# Building a minibinder against Electrothrix Cmr5: what each side-chain change did

The surface this binder covers is a mostly greasy helix face on the target, edged by charged residues and flanked by a loop and part of a second helix. The target is the CRISPR type III-B/RAMP module-associated protein Cmr5 from Electrothrix (possibly one domain of it), and the binder is a 66-residue minibinder.

Target sequence: MVEFSYQEPVYLALGQKMYEHFLTNKEKGNAVSILSDAMTVLRQLGTAGLNLWIDAKNTERGFIRDTLDKQKEATDRLGLGSRLTLPEAQDIDTAWSNLENLMRVLLYAKYYANTREKQE

Starting design: SLADAVVELLRRKMTELRARVGSDDVAAQRAYEERLKEALKKVPPTIDSYVQAAFELYLEFRDYIQ

In silico complex, binder last:
């Protein structure tokens, strides 16, 4: 079923904005590596772990959370809360979808960053 | 129970994935379901903790069958 295709533009747009926010960082780092690490942290420790991980190096990692805060309409459409605080899930399917959506946003941001970082 | 519901959720997601990629590895899926049952004994009995545990195992299963 192709029902899932209507969310792909939202993931892509958020991913692009996330990389654009990264580019305003004065401490550059490597966006692809940072996003890969964020995905690992999300997988292993959930959103709470991801928030702590971002806070530990907020200057370098803050673009992830700041993008979601700035893109509220798109973020709300995917069920993602500000500051990576997912809305309290009312059921297990919603909790699952929220994690899946956040992981996909990070994946698309990573893919976009990878294509753009070759311009250096 | 919440545990039973989350195990069923993981089962549904793994079944959907196997169908999408054409895998018939039912034994691996059953093993991951049993791993979830054991993992849930070690985490708080909340929707968020249970679903996080299931989601992590789903991603591991996805890596395995692809």
């Amino acid at each position: 079923m192709v029902e899932f295709s209507y969310q792909e533009p939202v993931y892509l747009a958020l991913g692009q904005k996330m990389y654009e926010h990264f580019l305003t960082n004065k401490e550059k780092g490597n966006a692809v590596s940072i996003l890969s690490d964020a995905m690992t942290v999300l997988r292993q420790l959930g959103t709470a772990g991801l928030n702590l991980w971002i806070d530990a190096k907020n200057t370098e990692r803050g673009f992830i959370r700041d993008t979601l805060d700035k893109q509220k309409e798109a973020t709300d459409r995917l069920g993602l809360g500000s500051r990576l605080t997912l809305p309290e899930a009312q059921d297990i399917d919603t909790a699952w979808s929220n994690l899946e959506n956040l992981m996909r946003v990070l994946l698309y941001a990573k893919y976009y960053a990878n294509t753009r970082e070759k311009q250096e | 129970s919440l545990a039973d519901a989350v195990v069923e959720l993981l089962r549904r997601k793994m079944t959907e994935l196997r169908a999408r990629v054409g895998s018939d590895d039912v034994a691996a899926q059953r093993a991951y379901e049993e791993r979830l049952k054991e993992a849930l004994k070690k985490v708080p009995p909340t929707i968020d903790s249970y679903v996080q545990a299931a989601f992590e195992l789903y991603l591991e299963f996805r890596d395995y069958i692809q």

On the target, I92, A95, W96, L99 and M103 supply the greasy face. R43, D93 and E100 bring charge, and L86 to D91 form the loop. The binder meets them with its helices 1 and 3. Structures and outcomes alike were computed, with a model generating each interface and a score predicting the effect on binding; nothing was measured. Each variant was compared with the current lead and replaced it only if predicted to bind better.

## L2F with F55L

Relative to the current lead, L2F with F55L made the binder a much poorer predicted binder of the target. On helix 1, L2 had only grazed target I92, and F2 found no steady contact. On helix 3, F55 had packed against target W96, L99, E100 and M103; L55 kept all but M103. Leucine is smaller and has no aromatic ring, which may have weakened this patch, but the two changes were not separated.

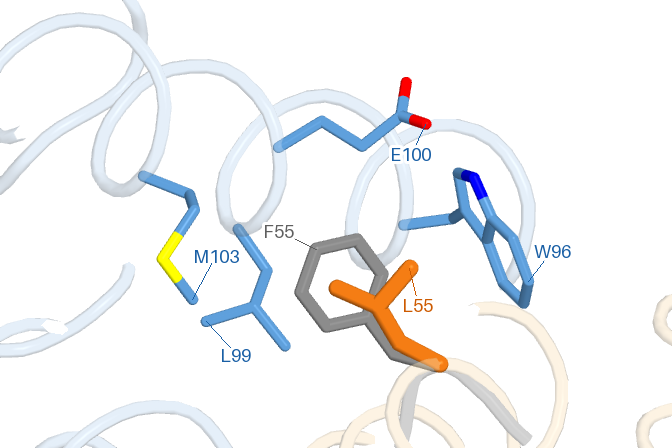
Close-up of F55L, with the old side chain in gray, the new one in orange and target residues W96, L99, E100 and M103 in blue. These views use one predicted model apiece and draw its polar contacts as dashes; a bond that most other predictions lack is treated as absent in the text.

## V51M with F55L

Introducing V51M with F55L gave a large predicted decline in binding. Both positions are on helix 3, where V51 had sat against target I92, A95 and W96, beside F55's patch. The model could not settle on a reliable arrangement for the variant, so there are no new contacts to compare. Methionine is longer than valine and may have fitted poorly, but F55L could equally be to blame.

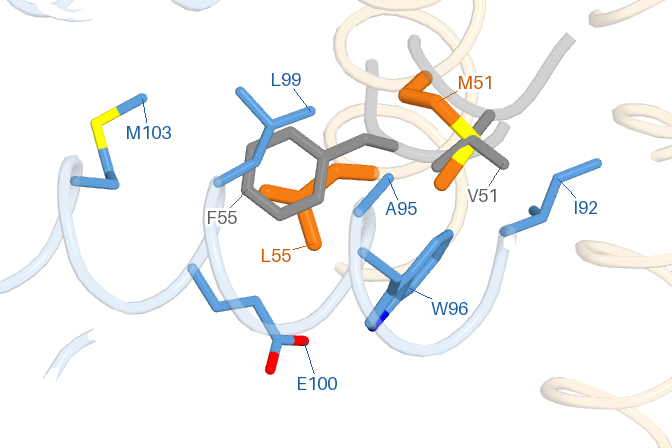
Close-up of V51M and F55L beside target residues I92, A95, W96, L99, E100 and M103.

## V51K

V51K and its predicted consequence for complex formation with the target: a large loss. This was a single change, so the effect belongs to position 51 on helix 3. Valine had rested on target I92, A95 and W96, and with lysine no trustworthy placement emerged. The likely reason is that a long, charged side chain was a poor replacement for a small greasy one against a nonpolar surface.

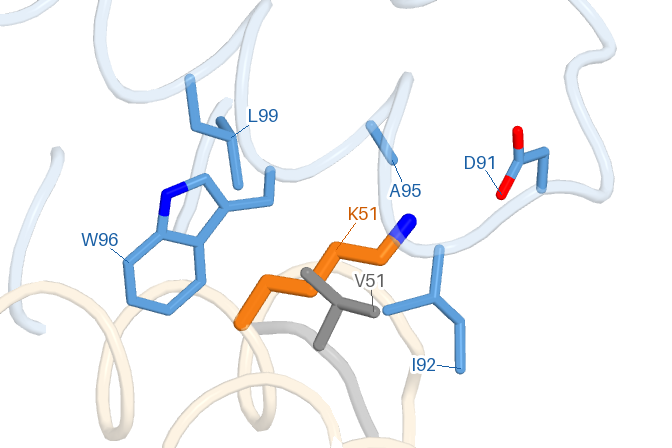
Close-up of V51K beside target residues D91, I92, A95, W96 and L99.

## Q52N

Following Q52N, the target was predicted to be bound about as well as by the current lead, which stayed in place. On helix 3, the Q52 side chain had hydrogen-bonded to the backbone of target L42 and R43 and touched G46. N52 hydrogen-bonded to the backbone of G46 instead. Asparagine is shorter but carries the same amide group, so one set of polar contacts probably stood in for the other.

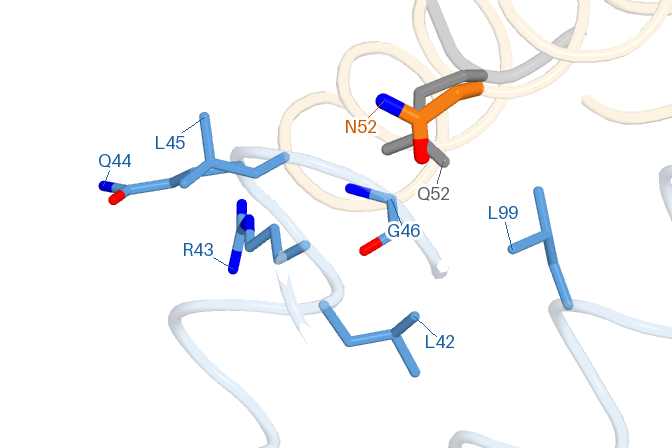
Close-up of Q52N beside target residues L42, R43, Q44, L45, G46 and L99.

## V51W with Y58M

Relative to the current lead, V51W with Y58M made the binder a far poorer predicted binder of the target. Both residues are on helix 3; V51 had lain against target I92, A95 and W96, and Y58 against W96. The variant's pose was too uncertain to read contacts from. Tryptophan is much bulkier than valine and may not have fitted, though the loss of tyrosine at 58 could also have contributed.

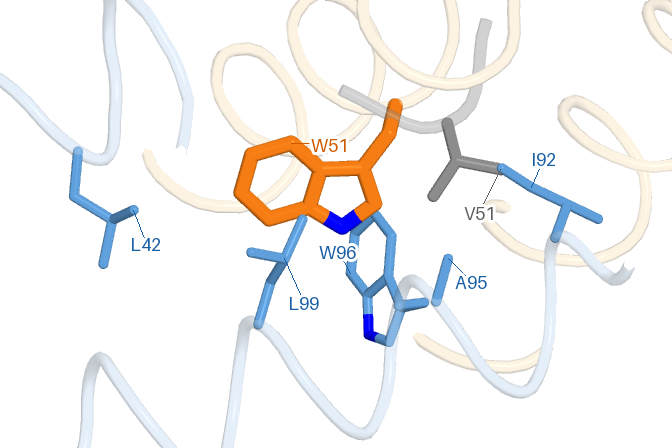
Close-up of V51W beside target residues L42, I92, A95, W96 and L99.

## L59K

Introducing L59K gave a predicted decline in binding. On helix 3, L59 had packed against target R43. K59 placed a second positive charge close to that arginine, and F55 lost its contact with M103. Repulsion between like charges is the probable reason.

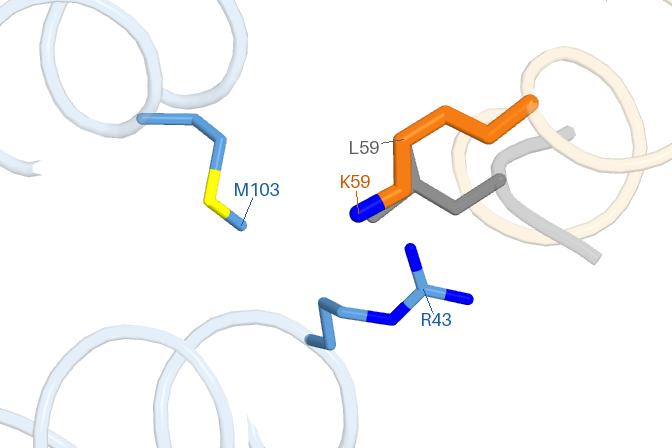
Close-up of L59K beside target residues R43 and M103.

## K13V

K13V and its predicted consequence for complex formation with the target: a large loss. K13, on helix 1, had rested on target W96. With valine there, the model gave no dependable pose, so the new contacts are unknown. Valine is shorter than lysine and has no positive charge, so it was probably a weaker partner for the tryptophan ring.

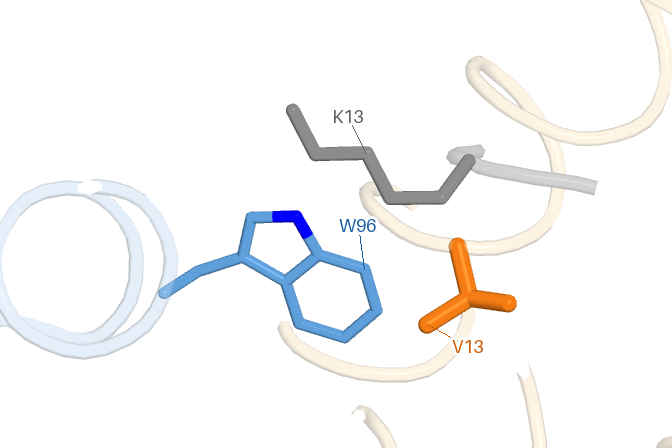
Close-up of K13V beside target residue W96.

## D48N

Following D48N, the target was predicted to be bound better than by the current lead, so N48 was carried forward. On helix 3, D48 had made only slight contact with target A89 and A95. The N48 side chain hydrogen-bonded to the backbone of P87, while V6 lost its contact with I92. A neutral amide apparently suited this loop better than a negative charge.

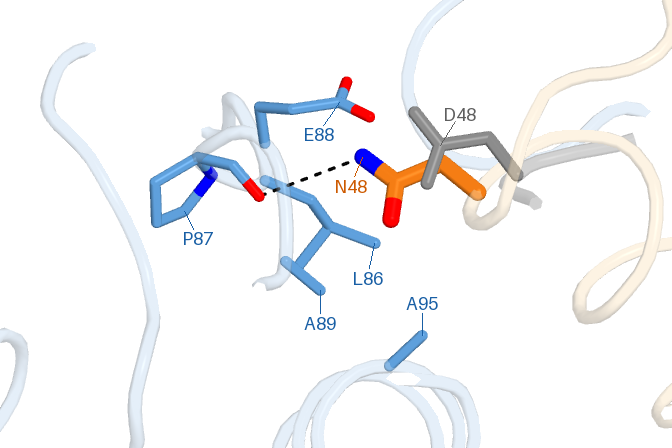
Close-up of D48N beside target residues L86, P87, E88, A89 and A95.

## L10I with L59F

Relative to the current lead, L10I with L59F made the binder a roughly equivalent predicted binder of the target, and neither change was kept. On helix 1, L10 had just brushed target W96, and I10 made no steady contact. On helix 3, F59 packed against R43 as L59 had, and E56 gained a contact with Q44. Both changes kept the side chains nonpolar, which may be why little shifted.

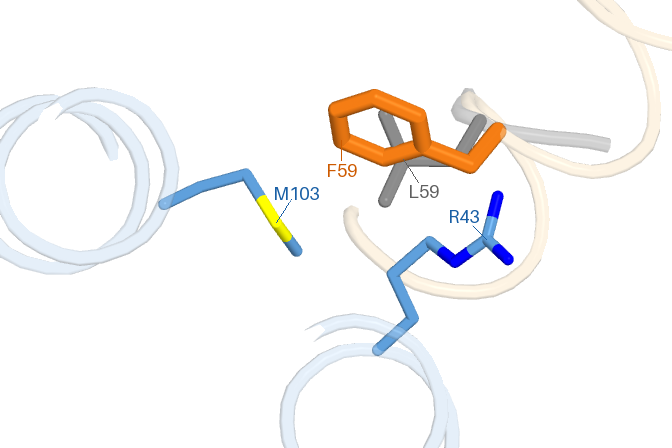
Close-up of L59F beside target residues R43 and M103.

## L10E

Introducing L10E produced no real predicted shift in binding, and the lead stayed as it was. L10 had touched target W96 only lightly, and E10 made no steady contact at all. Since even a switch from greasy to acidic mattered little, this helix 1 position probably lies outside the working interface.

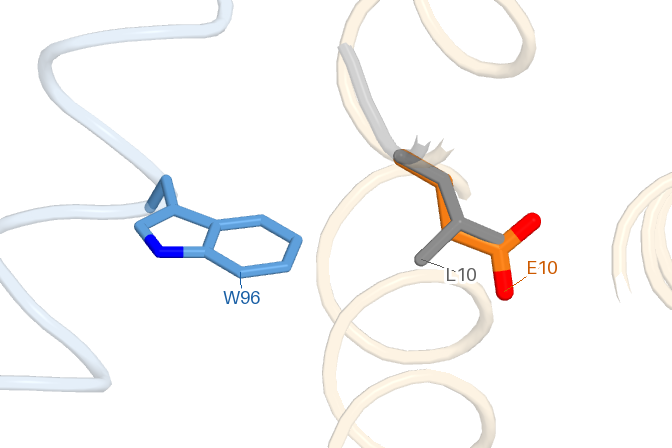
Close-up of L10E beside target residue W96.

## V51R

V51R and its predicted consequence for complex formation with the target: a large loss. On helix 3, V51 had nestled against target I92, A95 and W96; with arginine, the model reached no reliable arrangement. As with lysine, a long, positively charged side chain was probably a bad match for this nonpolar surface.

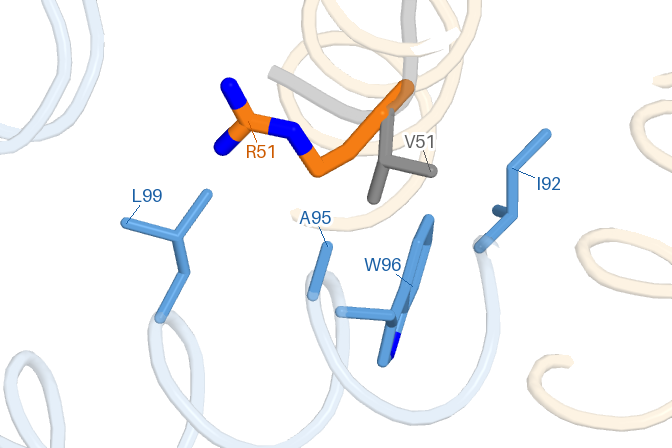
Close-up of V51R beside target residues I92, A95, W96 and L99.

## A54M with F55Y

Following A54M with F55Y, the target was predicted to be bound far worse than by the current lead. Both are on helix 3. A54 had barely met target W96, whereas M54 packed against it, and L9 lost its own contact with W96. Y55 kept F55's contacts with W96, L99 and E100 but lost M103. The larger methionine may have displaced L9, but the pair cannot be untangled here.

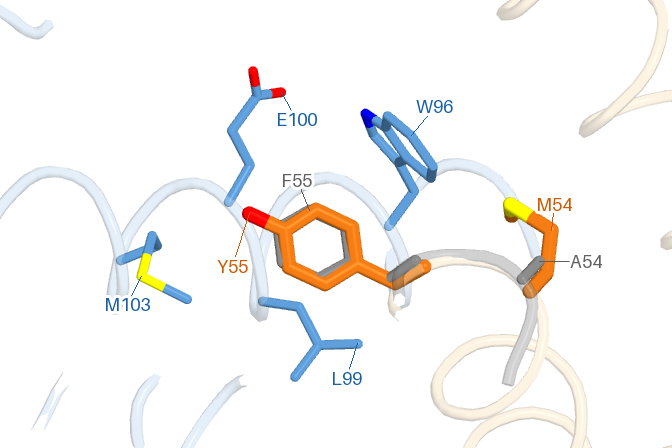
Close-up of F55Y and A54M beside target residues W96, L99, E100 and M103.

## K13F with E56W

Relative to the current lead, K13F with E56W made the binder a far poorer predicted binder of the target. K13 on helix 1 had packed against target W96, and E56 on helix 3 against R43. No confident structure came out for the variant. Both changes swapped a charged side chain for a bulky aromatic one, and either could have done the damage.

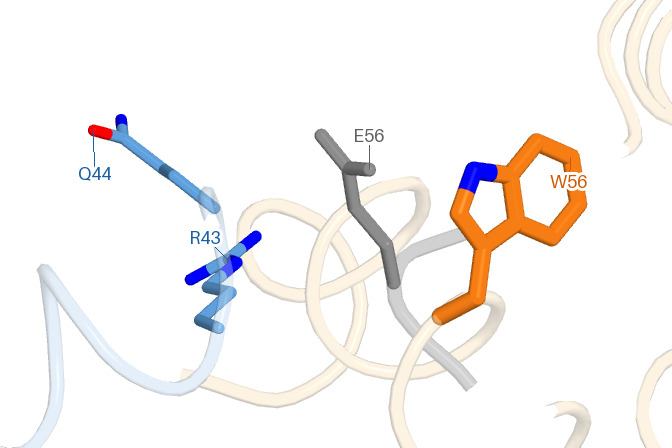
Close-up of E56W, laid onto the earlier design's pose, beside target residues R43 and Q44.

## L59Y

Introducing L59Y gave essentially no predicted shift in binding, and L59 was retained. On helix 3, Y59 still packed against target R43 and added a hydrogen bond to E100, while E56 picked up a contact with Q44. The contacts alone don't explain why these additions brought no gain.

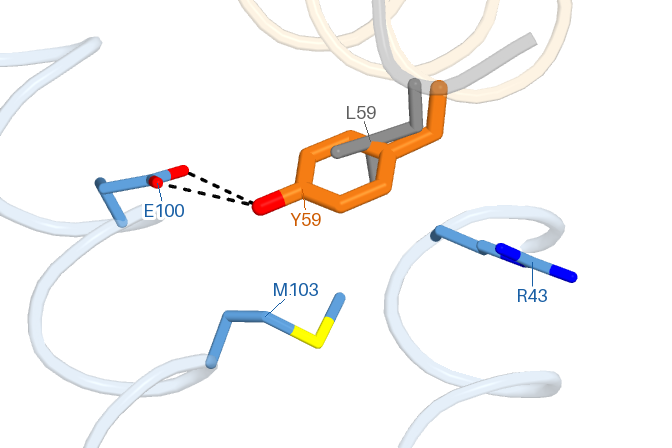
Close-up of L59Y beside target residues R43, E100 and M103.

## A5T with E56Q

A5T with E56Q and their predicted consequence for complex formation with the target: a gain, and both were carried forward. On helix 1, A5 had scarcely reached target I92, while T5 packed against it. On helix 3, E56 had packed against R43; the Q56 side chain hydrogen-bonded to the backbone of R43 and Q44. Q52 also gained a hydrogen bond to the backbone of T47. The neutral amide probably suited the exposed backbone, but the credit can't be divided between the two changes.

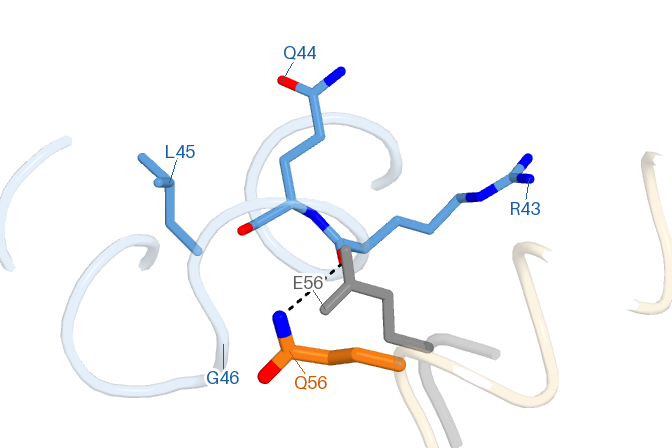
Close-up of E56Q beside target residues R43, Q44, L45 and G46.

## A54M

Following A54M, the target was predicted to be bound worse than by the current lead. Here the helix 3 change stood alone. M54 packed against target W96, which A54 had hardly touched, and L2 and V6 gained I92. In exchange, L9 lost W96 and R12 lost its salt bridge with D93. The extra bulk probably shifted neighbors that had been better placed.

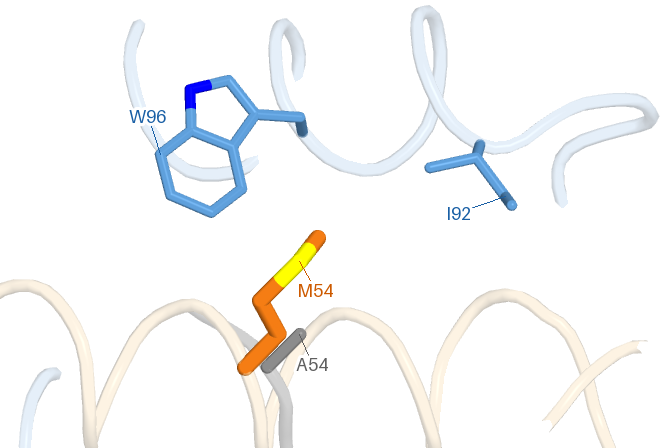
Close-up of A54M beside target residues I92 and W96.

## K13L with Y58F

Relative to the current lead, K13L with Y58F made the binder a poorer predicted binder of the target. L13 on helix 1 and F58 on helix 3 both still packed against target W96, as K13 and Y58 had. L2 and V6 gained I92, but L9 lost it and R12 lost its salt bridge with D93. Both changes removed polar groups, which may have mattered, though neither was tested alone.

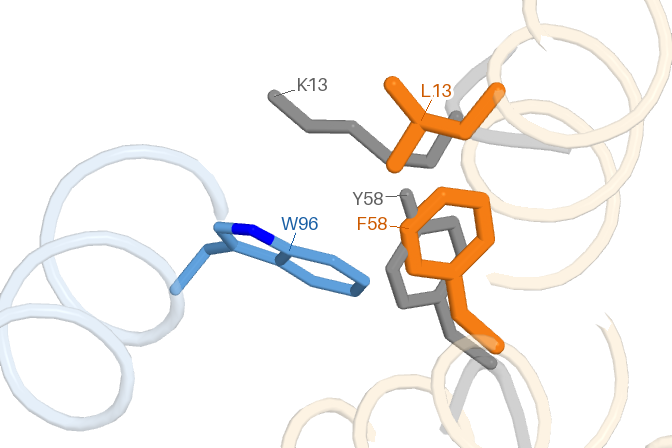
Close-up of K13L and Y58F beside target residue W96.

## N48D

Introducing N48D, which restored the original residue on helix 3, gave a large predicted decline in binding. The N48 side chain had hydrogen-bonded to the backbone of target L86, P87 and A89, and its own backbone to E88. D48 kept only faint contacts with E88, A89 and A95. Q52 also lost T47 and L99. An acidic side chain near the target's acidic E88 was probably unfavorable.

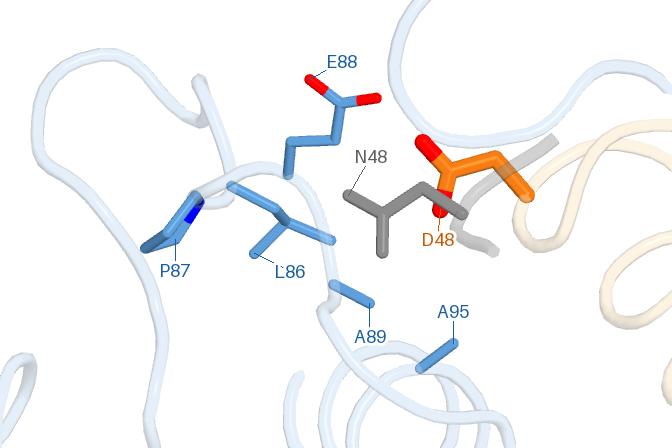
Close-up of N48D beside target residues L86, P87, E88, A89 and A95.

## F55W

F55W and its predicted consequence for complex formation with the target: a gain, and W55 was carried forward. On helix 3, F55 had been packing against target W96, L99 and E100. W55 kept those, added L42 and M103, and hydrogen-bonded to E100; Q56 lost its hydrogen bond to the backbone of Q44. The larger aromatic side chain probably covered more of the greasy surface.

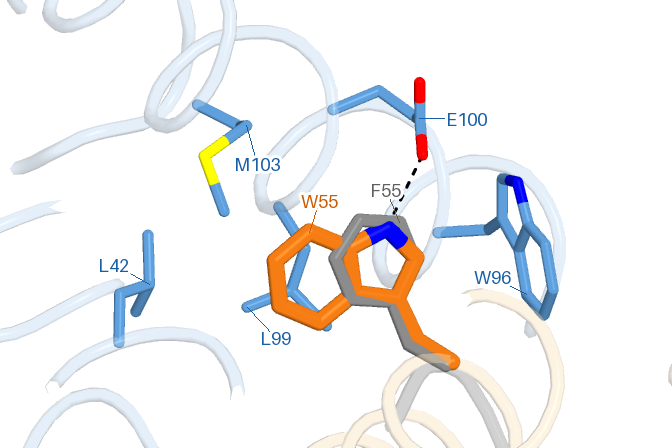
Close-up of F55W beside target residues L42, W96, L99, E100 and M103.

## The best design and what this target wants

The overall best carried A5T, D48N, F55W and E56Q, and was predicted to bind far better than the starting design.

Final design: SLADTVVELLRRKMTELRARVGSDDVAAQRAYEERLKEALKKVPPTINSYVQAAWQLYLEFRDYIQ

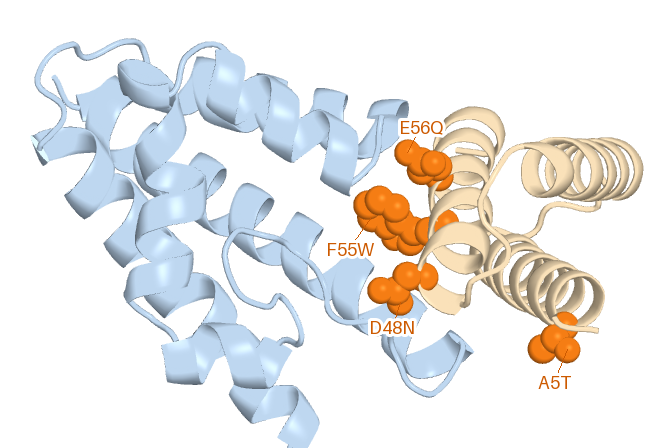
The whole final complex, with the target in pale blue, the binder in pale orange and the side chains that differ from the start as orange spheres.

The predictions favor a small, greasy residue at position 51, against target I92, A95 and W96. Lysine and arginine each failed there alone; methionine and tryptophan also did badly, but alongside other changes. Position 55 favors a large aromatic, with tryptophan ahead of phenylalanine. Leucine and tyrosine fared poorly there, though never alone.

Lysine is the safest choice at 13, facing W96: valine alone was much worse, and phenylalanine and leucine did poorly in pairs. Keep 54 small. Tyrosine at 58 looks worth keeping, but its replacements were never isolated.

Near the target's loop, position 48 favors a neutral amide over an acid. At 52, glutamine and asparagine looked interchangeable. Glutamine at 56 and threonine at 5 arrived together, so their separate value is open. Position 59, beside R43, accepted leucine or tyrosine, and phenylalanine in a pair, but not a positive charge. Position 10 seems free to vary.

Above all, avoid charge against the greasy face, extra bulk where the helices sit close to W96, and like charges beside R43 or E88.